The target is a DUF4160 domain-containing protein from Chloroflexota: MSPTVLNRREHGFDVRIYTKDHAPAHVHVFNGDNEAKVSLDPIAVIDNWGFSNRDIKNILELILKYQARLLQVWDTYHPIRQEGDEDDSSE

The starting binder is a nanobody, numbered sequentially along its chain: QVQLVESGGGLVQAGGSLRLSCAASGFTGPIIFAHWYRQAPGKEREWVAAIFIADSSTHYADSVKGRFTISRDNAKNTVYLQMNSLKPEDTAVYYCNVLVSSGSRSQPSYWGQGTQVTVSA

Backbone model:
């Protein structure tokens, strides 16, 4: 449902993309009790719950490295179509 | 008021060089992260290069590695993109974006107006 795209064991942070989130494209980043929301275009910190400045730099470096893959995953979950998915369309 | 002004764009032949500048003013806090994006006609905007201000570490998109260099001048509050060995594929409007330290949990970002780079074959 909200798959981990980059896992903490390999990358030091869990990076998740939620299917129910709305534009602009962003990810949720977790480690322990800490969470950040990071946009993908531009790459920026939308909100930060508990990460230090050093953690935020490491997170931004990770997102820079994988930005294209993260955007592709975002687009898979949020395709550009007519407004509203079929369940939410004007039908 | 916050302003970012890009400059240094223009027309250049393939193999040539340009240096873009992004001059920042009016910020109430320090710039912590600066990056360049570009958008060619009919294409989506793409990230090009980034610099972290505190330690000057740099990162580049694969398409520009070895050809572009991002740098900064703290005294002038200005970020540069040196573009060498330019190719027609580098033709785009180039935008700078900066993240600024604030007293909140977010780091607001700001865009410039863009500067056109055209590389002729």
């Amino acid at each position: 449902m909200s798959p981990t795209v980059l896992n903490r064991r390999e990358h030091g942070f869990d990076v998740r993309i939620y299917t129910k989130d709305h534009a602009p494209a962003h990810v949720h980043v977790f480690n322990g009790d800490n969470e950040a929301k990071v946009s993908l275009d531009p790459i920026a910190v939308i909100d930060n719950w508990g990460f230090s400045n050093r953690d935020i730099k490491n997170i931004l470096e990770l997102i820079l490295k994988y930005q294209a893959r993260l955007l592709q995953v975002w687009d898979t979950y949020h395709p550009i179509r007519q407004e509203g998915d079929e369940d939410d369309s004007s039908e | 008021q916050v302003q970012l002004v890009e400059s240094g764009g223009g027309l250049v032949q393939a193999g040539g060089s340009l240096r873009l500048s992004c001059a920042a003013s009016g910020f109430t806090g320090p710039i912590i992260f600066a990056h360049w994006y570009r958008q060619a006609p009919g294409k989506e905007r793409e990230w090009v290069a980034a610099i972290f201000i505190a330690d000057s570490s740099t990162h580049y998109a694969d398409s520009v590695k070895g050809r572009f260099t991002i740098s900064r001048d703290n005294a002038k509050n200005t970020v540069y993109l040196q573009m060498n060995s330019l190719k027609p594929e580098d033709t785009a409007v180039y935008y700078c974006n900066v993240l600024v330290s604030s007293g909140s949990r977010s780091q607001p970002s700001y865009w410039g107006q863009g500067t056109q780079v055209t590389v002729s074959a």

All structures and effects on binding described here are computed predictions, not measurements.

The first variant has leucine in place of Phe52 and aspartate in place of Ser56, both in the binder's CDR2, and arginine in place of Gln107 in CDR3. It is a far poorer predicted binder than the starting design. Phe52 originally lies against a target helix, touching Lys57, Leu60, Glu61 and Leu64, while Gln107 forms a backbone hydrogen bond with the target's Val45. Leucine may cover the helix less well than a flat ring, but the variant cannot be placed reliably, so the cause is uncertain.

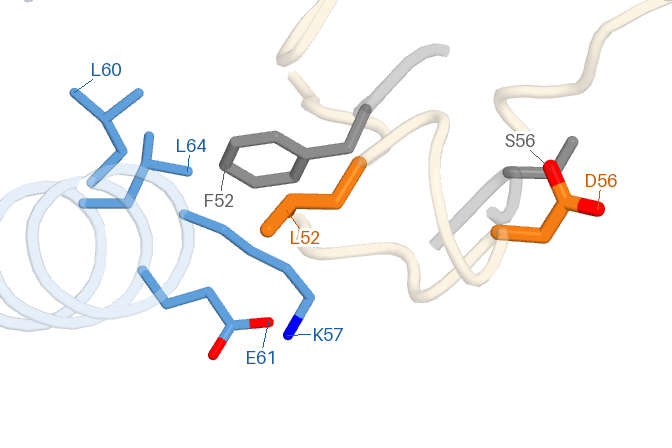
Leucine at 52 and aspartate at 56 are shown with target Lys57, Leu60, Glu61 and Leu64, with old side chains gray, new ones orange and target residues blue. Here and below, any dashes link polar atoms that lie close in one sampled model; the text follows the consensus of the predictions, so the two can differ.

Next come lysine in place of His35, tryptophan in place of Phe52 and glycine in place of Ser109. The result is a much poorer predicted binder, with no dependable pose. His35, in CDR1, normally rests on the target's Ile43. Lysine could put an uncompensated charge against this nonpolar residue, and tryptophan could crowd the helix.

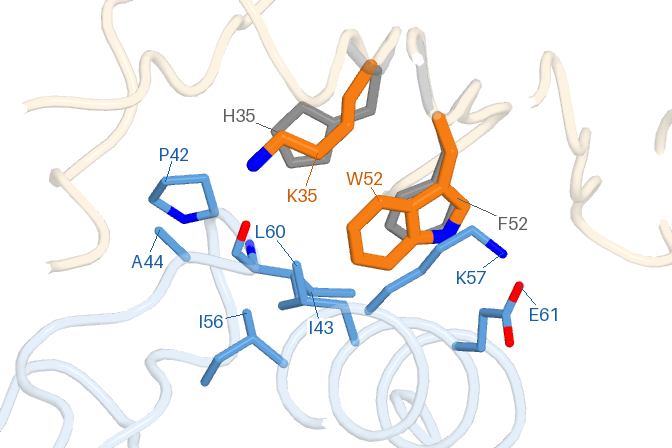
Tryptophan at 52 and lysine at 35 are overlaid on the earlier pose, with target residues including Ile43, Lys57 and Leu60.

With aspartate in place of Ser57, tyrosine in place of Arg105 and glutamate in place of Ser109, predicted binding is essentially unchanged, and the starting design remains the current lead. The new aspartate forms a salt bridge with the target's Lys57 but also approaches the like charge of its Glu61. In CDR3, Arg105 had a salt bridge to target Asp47, a backbone hydrogen bond to Asn48 and contact with Trp49; tyrosine instead lies against Ile46 and Asp47. Gains and losses may cancel.

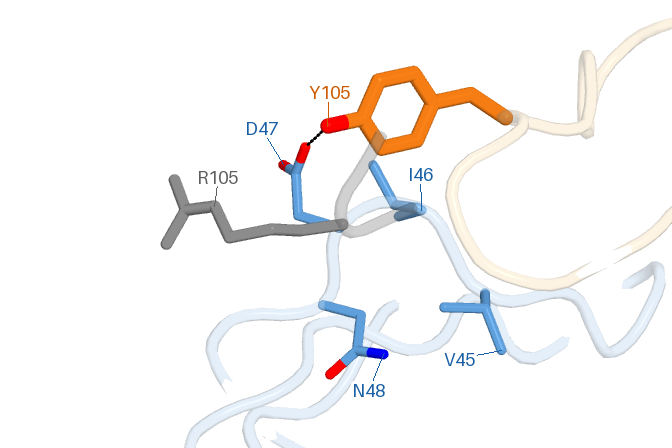
Tyrosine at 105 is shown with target Val45 to Asn48, the old binder overlaid on the new pose.

Tryptophan in place of Phe33, asparagine in place of Asp55 and phenylalanine in place of Leu99 give a far poorer predicted binder. In the current lead, Phe33 touches the target's Leu64, Leu99 touches its Ala44, and Asp55 pairs with its Lys57. The mutations enlarge both hydrophobic side chains and remove the charge needed for that salt bridge. Either effect could explain why no convincing complex emerges.

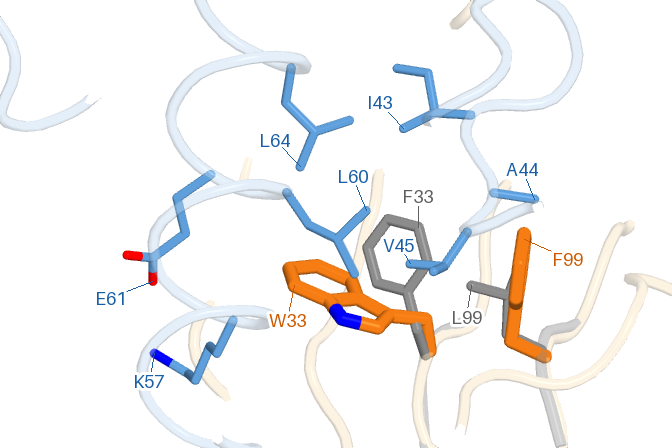
Tryptophan at 33 and phenylalanine at 99 are overlaid on the earlier pose, with target residues including Ala44 and Leu64.

Another variant carries isoleucine in place of Phe52 and tryptophan in place of both Asn97 and Arg105. It too is a much poorer predicted binder, and its position is unresolved. The ring on the target helix is gone, as is the charge facing target Asp47. Asn97, in CDR3, sits against the target's Pro42, where there may be little room for an indole.

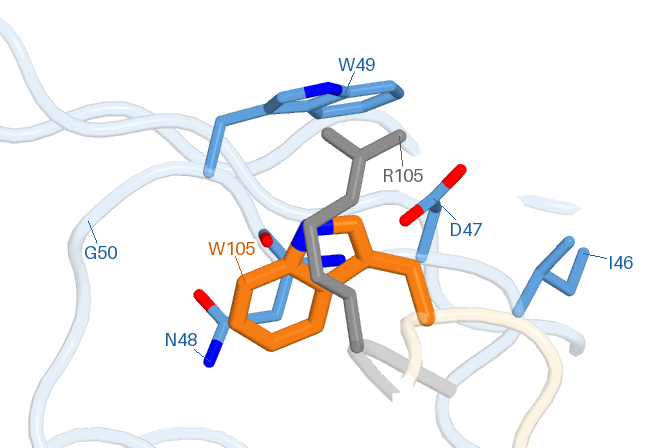
Tryptophan at 105 is overlaid on the earlier pose beside target Ile46 to Gly50.

Tyrosine in place of Phe52, glutamate in place of Ser57 and alanine in place of Ser106 also make a far poorer predicted binder. Neither serine has more than marginal contact with the target. Tyrosine adds only a hydroxyl, but burying one without a partner is costly, and the glutamate could be repelled by the target's Glu61. With no trustworthy pose, both explanations remain conjecture.

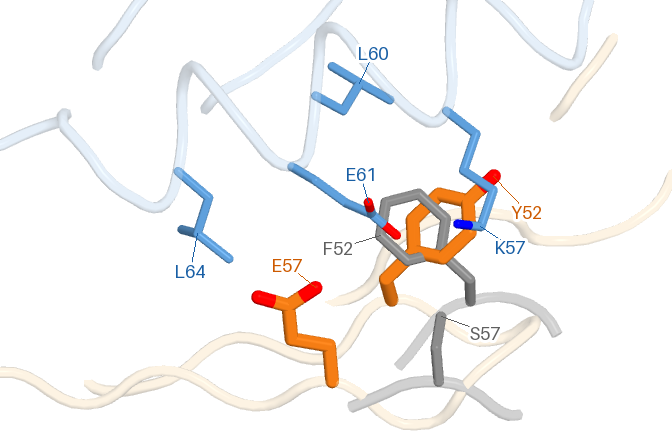
Tyrosine at 52 and glutamate at 57 are shown with target Lys57, Leu60, Glu61 and Leu64.

A variant with tyrosine in place of Phe33, tryptophan in place of Phe52 and glycine in place of Ser57 is a much poorer predicted binder. Both phenylalanines contact the target's Leu64 in the current lead, and the larger, more polar rings may fit badly there. Again the binder finds no definite position.

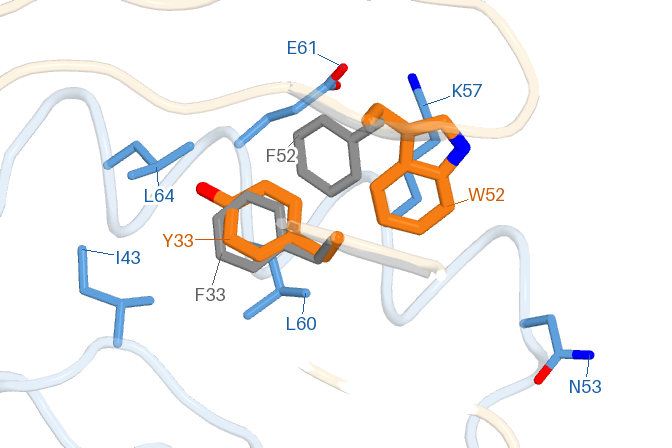
Tryptophan at 52 and tyrosine at 33 are overlaid on the earlier pose, with target residues including Leu60 and Leu64.

Phenylalanine in place of Gly29, valine in place of Phe33 and tyrosine in place of Gln107 yield a better predicted binder, which becomes the current lead. Tyr107 keeps the backbone hydrogen bond and packing at the target's Val45, and also reaches the helix, touching Ile56 and hydrogen bonding to Asn53. A ring with a polar tip suits this mixed surface and is the likeliest source of the gain, although it is not tested alone. Neither new CDR1 residue makes steady contact, and the binder's His35 and Asn97 loosen their hold on target Ile43 and Pro42. Phe33's contact with target Leu64 thus appears dispensable.

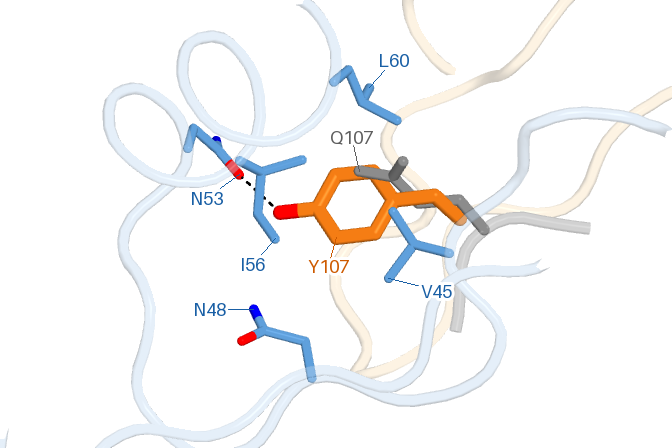
Tyrosine at 107 is shown with target Val45, Asn48, Asn53, Ile56 and Leu60.

On this background, lysine in place of Ile32, leucine in place of Phe52 and threonine in place of Ser106 give a far poorer predicted binder that cannot be positioned with confidence. Ile32 only grazes the target's Leu60, but a charge may be unwelcome there. More telling, every replacement of Phe52 so far accompanies a large loss, which suggests that the helix favors this particular ring.

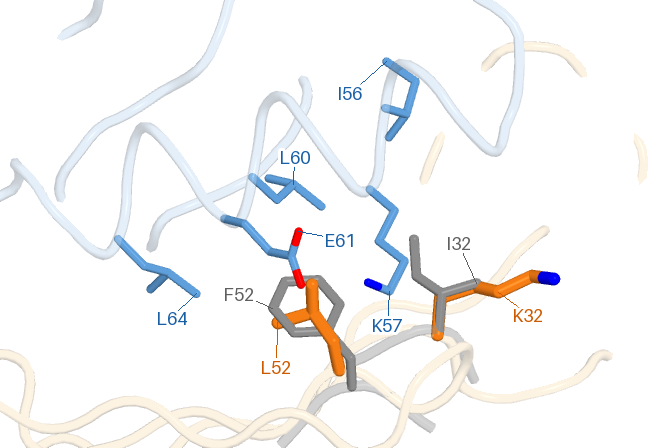
Leucine at 52 and lysine at 32 are overlaid on the earlier pose, with target Ile56, Lys57, Leu60, Glu61 and Leu64.

The next variant has glutamate in place of Asp55, arginine in place of Leu99 and histidine in place of Tyr107. It is a much poorer predicted binder and lacks a reliable pose. Glutamate lengthens an acid that already pairs with target Lys57 and lies near target Glu61. Arginine brings bulk and charge toward the target's Ala44, while histidine may be too short to span its Val45, Ile56 and Asn53.

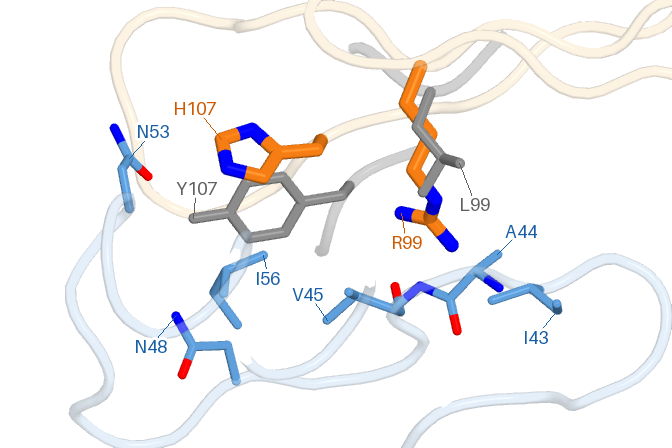
Arginine at 99 and histidine at 107 are overlaid on the earlier pose, with target residues including Ala44, Val45 and Asn53.

With glycine in place of Ser56 and alanine in place of Leu99, the design is a better predicted binder and takes over as the current lead. The contacts do not explain this: position 56 has no steady partner before or after, and Ala99 gives up the contact with target Ala44. Smaller residues may let the loops settle more comfortably, which would fit the losses seen with phenylalanine and arginine at 99.

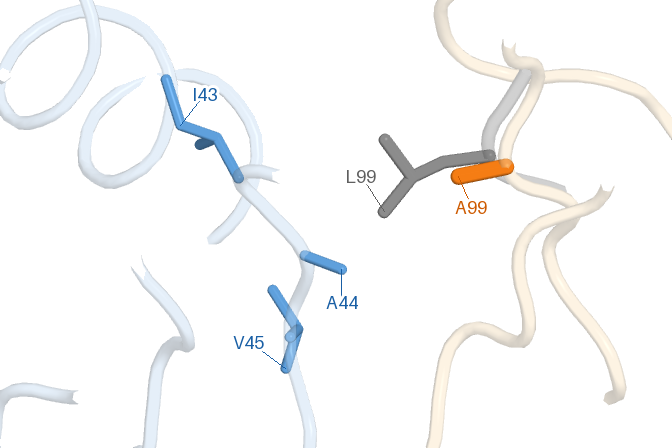
Alanine at 99 is shown with target Ile43, Ala44 and Val45.

Isoleucine in place of His35, with leucine in place of both Asn97 and Arg105, makes a poorer predicted binder. Ile35 only brushes the target's Leu64, although Leu97 gains firmer contact with its Pro42. Leu105 retains the backbone hydrogen bond to target Asn48 but loses arginine's packing on Asn48 and Trp49, and the binder's Tyr107 loses its backbone bond to Val45. Making these positions hydrophobic brings no net benefit, though the responsible mutation is unclear.

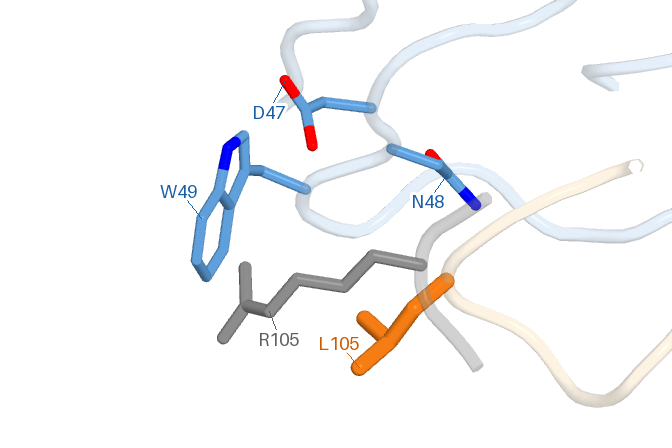
Leucine at 105 is shown with target Asp47, Asn48 and Trp49.

Serine in place of both Asp55 and Val100 produces a far poorer predicted binder, with no settled pose. Val100 has no steady target contact, so the simplest explanation is loss of the salt bridge from Asp55 to the target's Lys57. An effect of Val100 on the shape of CDR3 cannot be excluded.

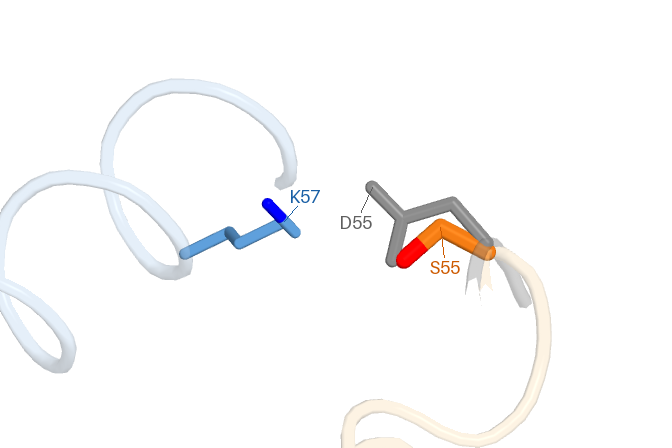
Serine at 55 is overlaid on the earlier pose beside target Lys57.

A variant with leucine in place of Ile32, valine in place of Ile53 and glycine in place of Arg105 is a better predicted binder and becomes the current lead. Leu32 lightly touches target Ile56 and Leu60, and Val53 makes no steady contact. Gly105 gives up arginine's packing but still hydrogen bonds to target Asn48 through its backbone. Elsewhere, the binder's Ser57 gains a hydrogen bond to target Glu61, although Asp55 also moves near that acid, and Tyr107 adds packing on target Asn53 while losing its backbone bond to Val45. Since this bond and the packing at 105 disappear here too, their loss alone probably does not explain the Leu105 variant. Glycine's flexibility may allow a better overall fit.

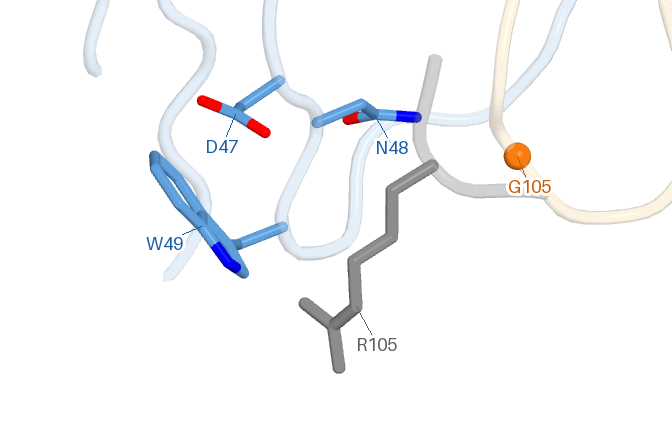
Glycine at 105 is shown with target Asp47, Asn48 and Trp49.

Arginine in place of Ser57, aspartate in place of Asn97 and alanine in place of Ser101 give a much poorer predicted binder, whose placement is uncertain. Both serines supply hydrogen bonds in the current lead, Ser57 to target Glu61 and Ser101 to target Asn53. Arginine might pair with Glu61, but it is large and could be repelled by the target's Lys57. Aspartate puts a charge near the target's nonpolar Pro42.

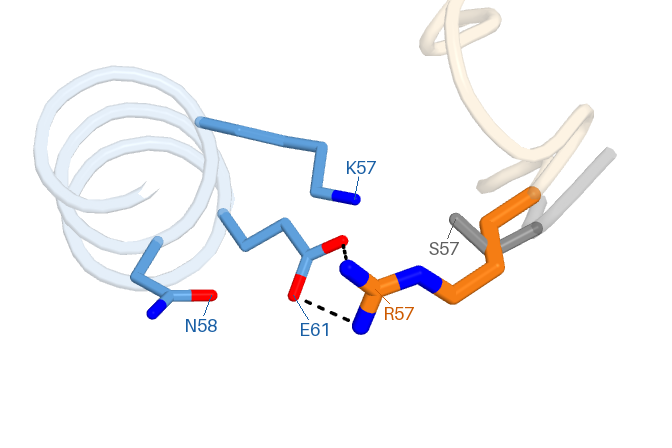
Arginine at 57 is shown with target Lys57, Asn58 and Glu61.

With arginine in place of Leu32, glutamate in place of Asp55 and glycine in place of Ser57, the design is a far poorer predicted binder, again without a credible pose. Arginine introduces charge near target Ile56 and Leu60, and glycine removes the hydroxyl available to target Glu61. Glutamate at 55 accompanies a second large loss, suggesting that length matters as well as charge opposite the target's Lys57.

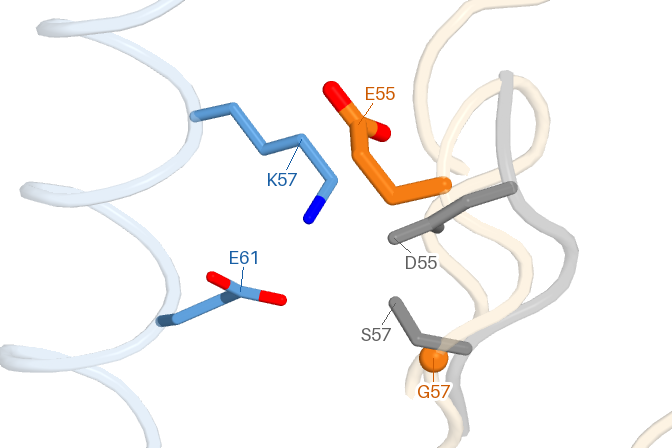
Glutamate at 55 and glycine at 57 are overlaid on the earlier pose, with target Lys57 and Glu61.

The best design carries Phe29, Leu32, Val33, Val53, Gly56, Ala99, Gly105 and Tyr107. It is a far better predicted binder than the starting nanobody, with a confidently modelled interface, and has this sequence: QVQLVESGGGLVQAGGSLRLSCAASGFTFPILVAHWYRQAPGKEREWVAAIFVADGSTHYADSVKGRFTISRDNAKNTVYLQMNSLKPEDTAVYYCNVAVSSGSGSYPSYWGQGTQVTVSA

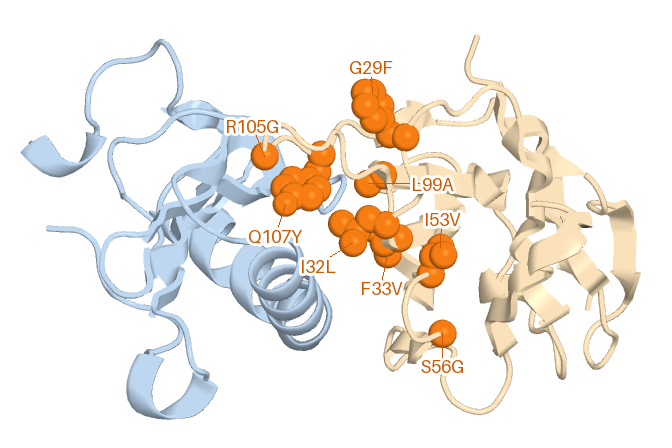
The final complex shows the target in pale blue, the binder in pale orange and the mutated side chains as orange spheres.

The predictions favor a binder that covers the target helix from Asn53 to Leu64 together with the neighboring loop and strand, although no mutation was tested singly. On the helix, they favor phenylalanine at binder position 52, with His35, Trp47 and His59 also contacting target Leu64. They favor a short acid, Asp55, opposite the target's Lys57, and hydrogen bonds from Ser57 and His59 to its Glu61. In CDR3, tyrosine at 107 links target Val45 to Ile56 and Asn53, Ser101 also bonds to Asn53, and small residues suit positions 99 and 105.

The framework, never varied, holds the target loop: Arg45 pairs with Asp41, Tyr37 and Trp111 rest on Pro42, and Tyr37 bonds to the backbone of Ile43. The predictions argue against replacing the binder's Phe52 or Asp55, even conservatively, against long charged residues at 32, 35 or 57, and against added bulk at 33, 97 or 99.